The target is a DUF488 domain-containing protein.

Target sequence: MRIYTIGFTKKSAEKFFGLLRTSKAATLVDVRLNNVSQLAAFAKRDDLKYFLGELCGMTYTHQPELAPTQPMLDDYKKQSTDWTTYEGQFLELMRHRSIEDVIPQELLDNAVLLCSEDKPHHCHRRLVAEYLAQHWDSVTIEHLV

Starting minibinder sequence: YGPDDIYDDAYILNYLDEIIDRKAQYYRDDGMDPYVVLKLIAKDFENFLKENGILSEDEIEEFLEMVLANDFLLAFIASVLN

Co-folded model of the target and the binder:
């Protein structure tokens, strides 16, 4: 199975939707807690869903159980903790939630995990993909950048 | 934690969205240029982020550049002002 990831900041709409269209992924899986902010531009939920359908032939779903908790994020930003500490906390959250059993594999086959950050290396979308790759058979990950 | 993480931070986003709504509503029917209102909102964002202390001054500037270039936000402000 193939899992993609994408972030929407620092990309033009042309670049963002171009990457998605070229991937031929079937579904965008939104892993944000807040997907309706006026600050999200083309990635605001209703607009994003429309553009995915019209420009990419893709469907949209929101899976907030794959997002960090607000307290976890508050500790990261407030205490200036390093990424390694936050990473461990996030992976433990995924284990605690049993996401490998809760999330149907067919939902993420040929799907794109969406969060905000431009690059995946310090973003929870990468951690979700890697966690599932350790639990599910034959997972390949492609970061759309 | 950087300026991109604002867009994944529901608490901060909710607060910033409240600033947008309050400022735009305050200027409803005043004949204001929507871009002038956006700049006033960006100033309110700057003040909040400086008080909050989660971003450096350079990181706040990077975030505000993204805000000021956001044509979807500008269109929303224009819709409230009319």
């Amino acid at each position: 199975m193939r899992i993609y990831t994408i972030g929407f900041t620092k990309k033009s709409a042309e670049k963002f939707f171009g990457l998605l269209r070229t991937s031929k992924a079937a579904t965008l899986v939104d892993v944000r807690l807040n997907n309706v902010s006026q600050l999200a531009a083309f990635a605001k939920r209703d607009d994003l869903k429309y553009f995915l359908g019209e420009l990419c032939g893709m469907t949209y779903t929101h899976q907030p159980e794959l997002a960090p908790t607000q307290p976890m994020l508050d500790d990261y930003k407030k205490q200036s903790t390093d990424w390694t500490t936050y990473e461990g906390q996030f992976l433990e959250l995924m284990r605690h939630r049993s996401i490998e059993d809760v999330i149907p594999q067919e939902l993420l086959d040929n799907a794109v995990l969406l969060c905000s950050e431009d690059k995946p290396h310090h973003c929870h979308r990468r951690l979700v993909a890697e966690y599932l790759a350790q639990h599910w058979d034959s997972v390949t990950i492609e970061h759309l950048v | 934690y950087g300026p991109d993480d604002i867009y994944d931070d529901a608490y901060i986003l909710n607060y910033l969205d409240e600033i947008i709504d309050r400022k735009a509503q305050y200027y409803r029917d005043d004949g204001m240029d929507p871009y002038v209102v956006l700049k006033l909102i960006a100033k309110d964002f700057e003040n909040f982020l400086k008080e909050n202390g989660i971003l450096s001054e350079d990181e706040i500037e990077e975030f505000l550049e993204m805000v000021l270039a956001n044509d979807f936000l500008l269109a929303f402000i224009a819709s409230v002002l009319n």

Every structure and binding outcome here comes from prediction, not measurement.

## Design 1: D17Q

Predicted affinity with D17Q is severely compromised. In the starting design, D17 on binder helix 2 packs against target S37 and hydrogen-bonds to both S37 and the backbone of Q38. The variant cannot be placed reliably on the target, so its contacts are unknown. Glutamine is longer and neutral, and probably fits this site less well than a short carboxylate. The starting design remains the running best.

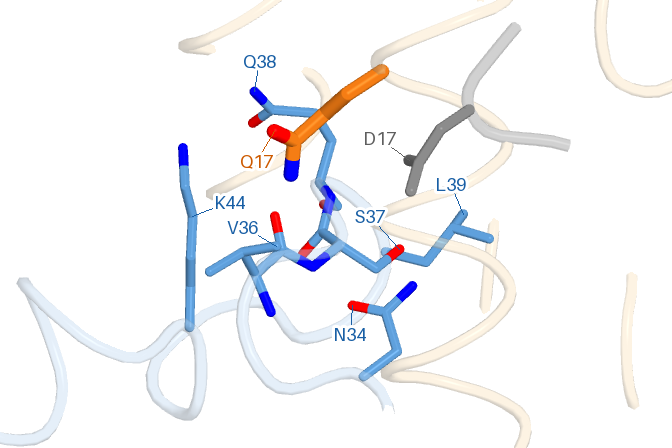
D17Q overlaid on the earlier pose near target S37 and Q38, with the old side chain gray, the new one orange and target residues blue. Only one of the repeated predictions is pictured each time, with dashes for its possible hydrogen bonds; only those that persist from model to model count as bonds in the text.

## Design 2: Y7F+L13A+F76M

The model suggests that Y7F+L13A+F76M leaves affinity far lower than before. Binder F7 still meets target F8, T9 and L39 but loses S116. Binder A13 loses target L39 and only grazes N34 and S37, while binder M76 keeps little contact with target Q38. Binder D8 also shifts toward target R32 and L33, giving up its hydrogen bonds to S116. These combined losses plausibly explain the drop, and the mutations are discarded.

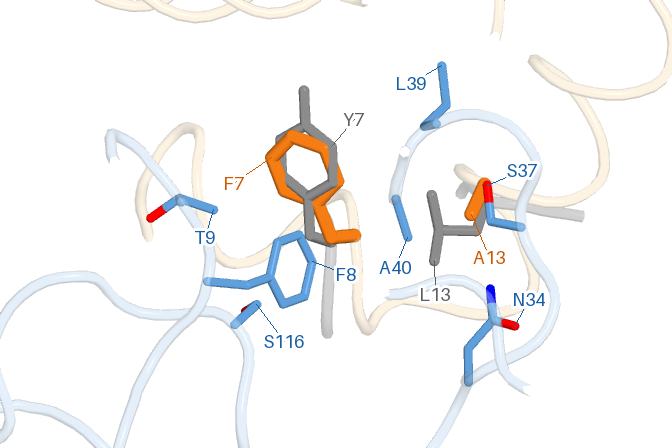
Y7F and L13A beside target F8, T9, N34, S37, L39 and S116.

## Design 3: D4E

The predicted change in binding for D4E is an increase. On binder helix 1, D4 already forms a salt bridge with target K10, hydrogen-bonds to T9 and S116, and touches E117. Glutamate keeps all of this, packs against target K10 and adds a hydrogen bond to the backbone of D118. Binder M66 now meets target K10 too. The extra methylene seems to give the same charge a more useful reach, and D4E joins the running best.

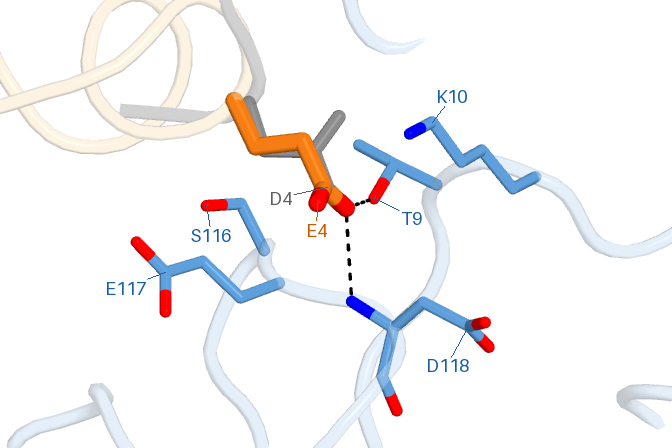
D4E among target T9, K10, S116, E117 and D118.

## Design 4: F63N+F76L

With F63N+F76L, modelled binding appears greatly diminished. Binder F63, on helix 4, only brushes target L39, while F76, on binder helix 5, rests against target Q38. No dependable complex emerges for the variant. A polar residue at 63 may disturb the binder's own packing, and leucine may cover Q38 less well than a ring. Neither mutation is kept.

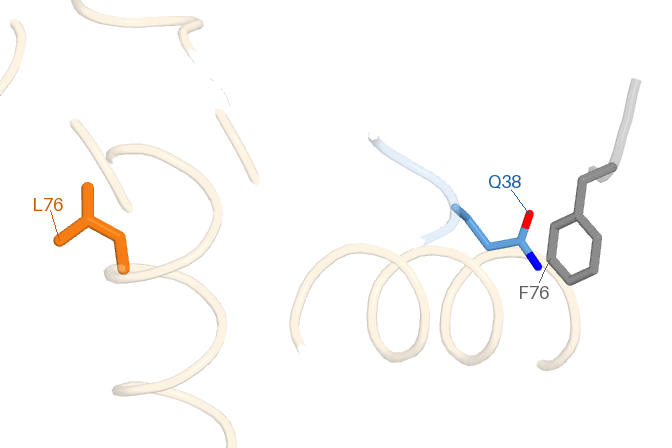
F76L overlaid on the earlier pose beside target Q38.

## Design 5: D8Y+L16I+D17S

The D8Y+L16I+D17S variant is predicted to bind far less tightly than the running best. It alters the binder side chains that hydrogen-bond to target S116 (D8), cover target L39 (L16) and engage target S37 and Q38 (D17). Its placement is uncertain, and it is set aside. Losing D17 is a reasonable suspect after design 1, though the bulky tyrosine or the β-branched isoleucine could also contribute.

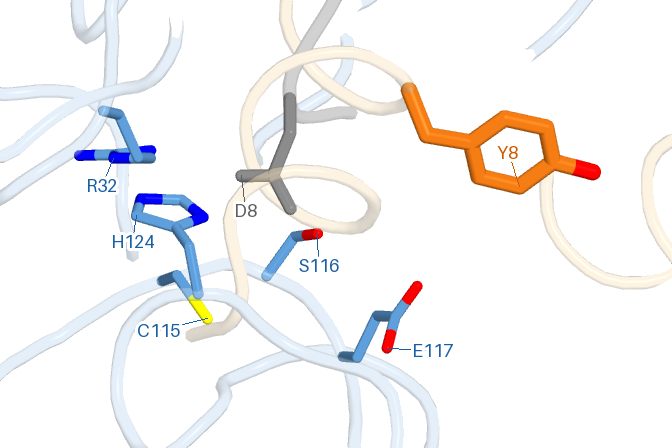
D8Y overlaid on the earlier pose near target R32, S116 and E117.

## Design 6: D9G

Computed affinity with D9G is badly compromised. D9, in the loop before binder helix 2, hydrogen-bonds to target Q70 and forms a salt bridge with K77, despite lying near the target's acidic D74. The variant has no trustworthy pose and is dropped. Glycine cannot supply either side-chain interaction and may also loosen the loop.

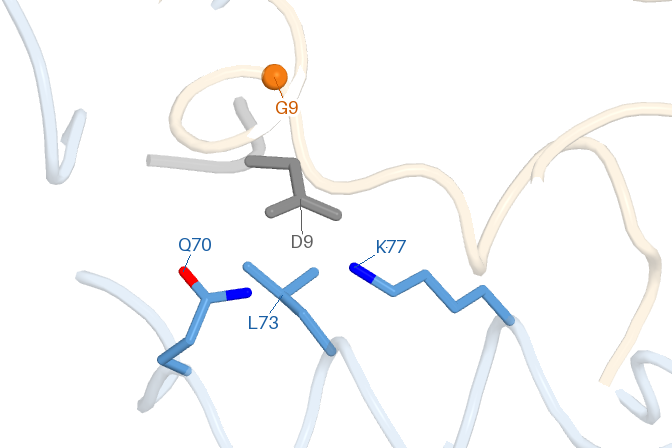
D9G overlaid on the earlier pose near target Q70, L73 and K77.

## Design 7: L13Q+M66W

The model suggests that L13Q+M66W leaves affinity much lower than before. In the running best, binder L13 lies against target N34, S37 and L39, and binder M66 against target K10. One mutation adds polarity and the other bulk, but with no reliable complex, the contacts cannot tell us which matters. The pair is not carried forward.

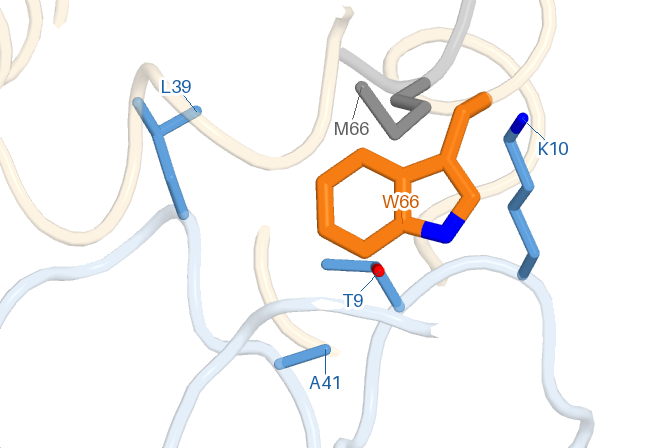
M66W near target T9, K10, L39 and A41.

## Design 8: E4D+F76M

The computed change in binding for E4D+F76M is a large decrease. No clear binding mode is found, and the running best stands. Shortening binder E4 presumably gives back the gains at target K10 and D118. Notice, however, that this variant is simply the starting design plus F76M. Since the start does have a defined pose, losing the ring against target Q38 probably carries its own cost.

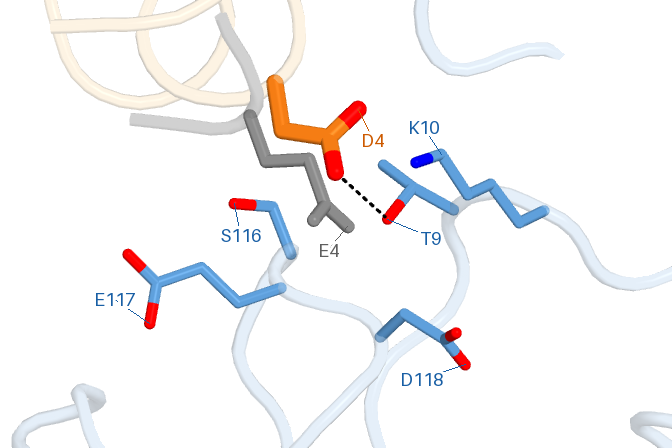
E4D beside target T9, K10, S116, E117 and D118.

## Design 9: D9N

With D9N, predicted binding appears sharply diminished. Asparagine is about the size of aspartate and can still hydrogen-bond, yet the variant cannot be positioned with confidence. Taken with D9G, this suggests that the negative charge facing target K77 is what matters. The binder keeps D9.

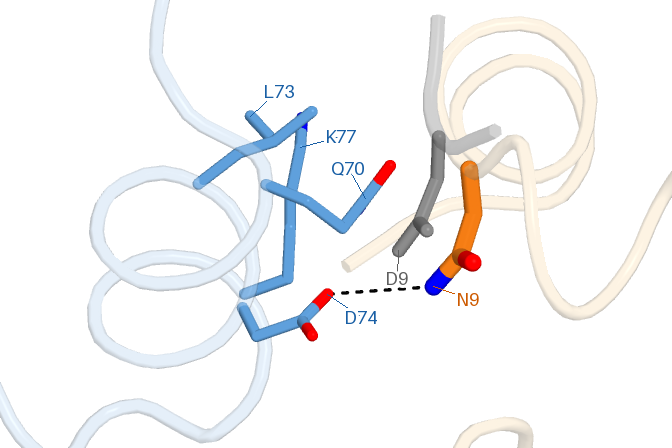
D9N near target Q70, L73, D74 and K77.

## Design 10: Y11F+F63V+L73S

The Y11F+F63V+L73S variant is expected to bind much less tightly than the running best. Binder Y11 meets target Q70 through packing and a backbone hydrogen bond, both of which phenylalanine could in principle keep. Binder F63 and L73 only skim the target around L39, so shrinking them may instead weaken the binder's core. There is no reliable pose to check this against, and all three mutations are dropped.

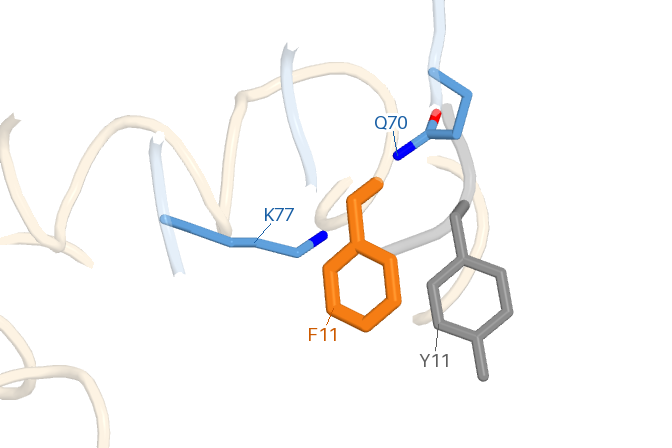
Y11F overlaid on the earlier pose near target Q70 and K77.

## Design 11: A10G+F76K

Modelled affinity with A10G+F76K is heavily compromised. Binder A10 touches target L33 and hydrogen-bonds through its backbone to Q70. Glycine removes the methyl group and may destabilize helix 2, while lysine replaces the ring beside target Q38 with a flexible, charged chain. The new contacts are unresolved, and neither mutation is retained.

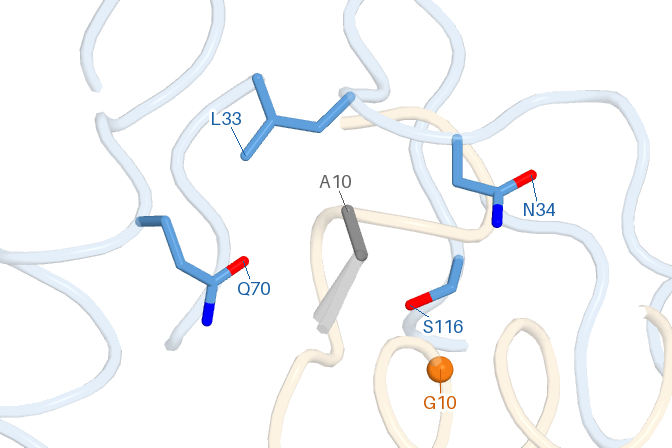
A10G overlaid on the earlier pose near target L33, N34 and Q70.

## Design 12: Y1M

The model suggests that Y1M leaves affinity lower than before. At the binder's N-terminus, Y1 lies against target Y76 and K77, and its backbone hydrogen-bonds to that tyrosine. Methionine keeps only the K77 contact, and binder M66 also loses target K10. The ring probably helps seat this end of the chain, and Y1 stays.

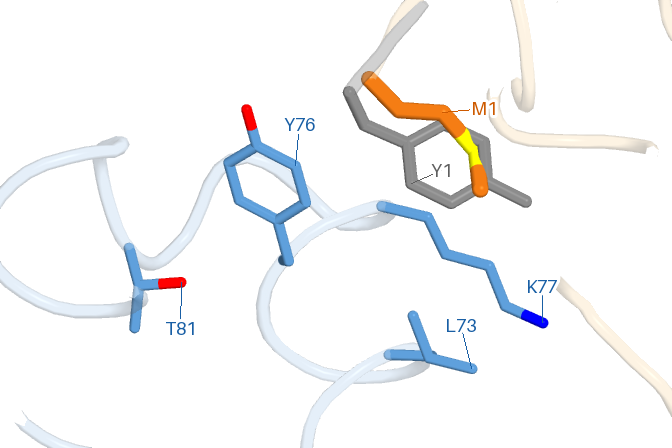
Y1M beside target L73, Y76, K77 and T81.

## Design 13: D8E+F76Y

The predicted change in binding for D8E+F76Y is an increase. Binder E8 preserves the hydrogen bonds to target S116 but no longer holds its charge close to target E117. Binder Y76 keeps a ring against target Q38, and binder I54 regains a contact with target K77 seen in the starting design. Reduced repulsion is a plausible explanation, although neither mutation is tested alone. Both enter the running best.

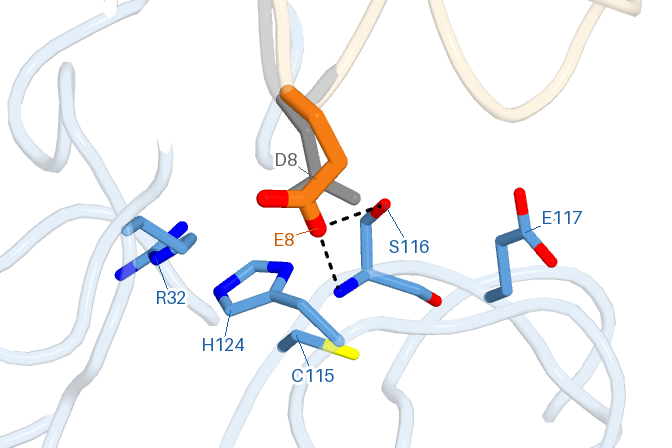
D8E among target R32, C115, S116, E117 and H124.

## Design 14: L13Q+I54W

With L13Q+I54W, computed binding appears essentially unaffected. Binder Q13 still meets target N34 and S37, but both it and binder I20 lose target L39. Binder W54 touches target K77, as isoleucine did. L13Q is therefore tolerable in this setting: the drop in design 7 may owe more to M66W, or the other changes present here may compensate. The running best is unchanged.

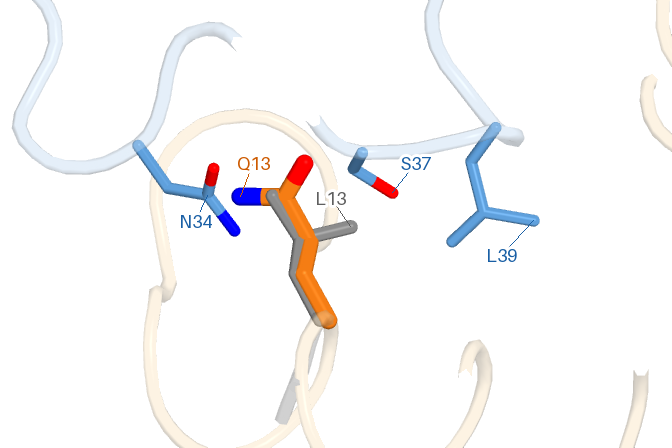
L13Q beside target N34, S37 and L39.

## Design 15: E8D+D9S+Y76R

The E8D+D9S+Y76R variant is predicted to bind far less tightly than the running best. It shortens the acid at target S116, removes the charge facing target K77 and replaces the ring at target Q38. No credible pose results, and it is discarded. Earlier designs make each change suspect, but their shares cannot be separated.

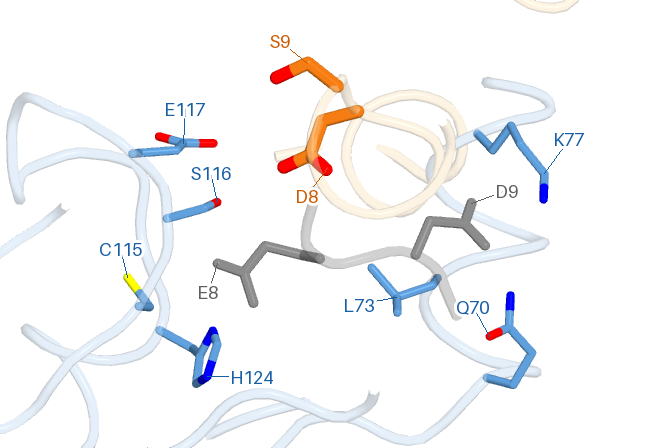
E8D and D9S overlaid on the earlier pose near target Q70, K77, S116 and E117.

## Design 16: P3A+Y11E+L40K

Predicted affinity with P3A+Y11E+L40K is improved. Binder E11 keeps the packing and backbone hydrogen bond with target Q70, though it brings a like charge near target D74. Binder E62 adds packing to its salt bridge with target K10. Binder positions 3 and 40, on helices 1 and 3, make no consistent target contact before or after. The contacts do not clearly explain the gain, and all three mutations are carried forward.

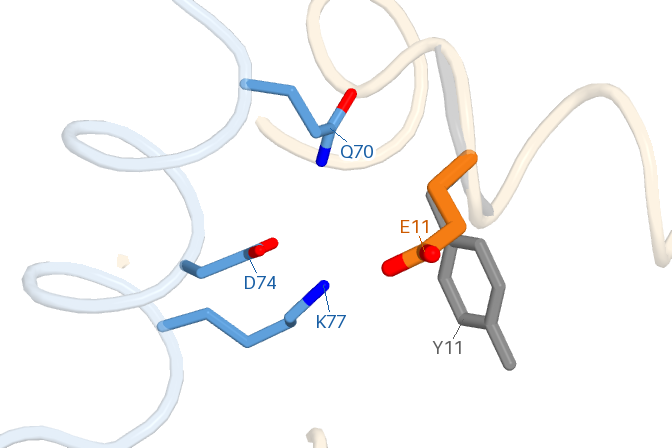
Y11E near target Q70, D74 and K77.

## The overall best

Design 16 is the overall best. It carries P3A+D4E+D8E+Y11E+L40K+F76Y and is predicted to bind far better than the start, with a confidently modelled interface.

Final sequence: YGAEDIYEDAEILNYLDEIIDRKAQYYRDDGMDPYVVLKKIAKDFENFLKENGILSEDEIEEFLEMVLANDFLLAYIASVLN

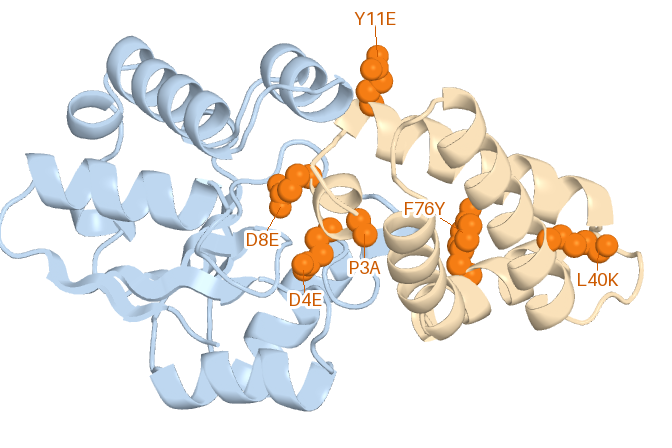
The final complex, with the target pale blue, the binder pale orange and side chains that differ from the start as orange spheres.

## What this target wants

The predictions favor precisely placed acids on the binder: glutamate at 4 for target T9, K10 and D118, aspartate at 9 for target Q70 and K77, and aspartate at 17 for target S37 and Q38. Glutamate at 8, facing target S116, is favored in combination with tyrosine at binder position 76.

They also favor aromatic rings at binder position 1, against target Y76 and K77, and at binder position 76, against target Q38. The best design surrounds target L39 with binder Y7, L13, L16, I20 and F45, although position 13 can accept glutamine in at least one setting. Binder N14, N70 and F72 add contacts whose value is untested.

The clearest things to avoid are neutral replacements for binder D9 or D17 and loss of the ring at 1 or 76. Shrinking binder F63 or L73, or enlarging M66, also deserves caution, though that evidence comes only from combined mutations.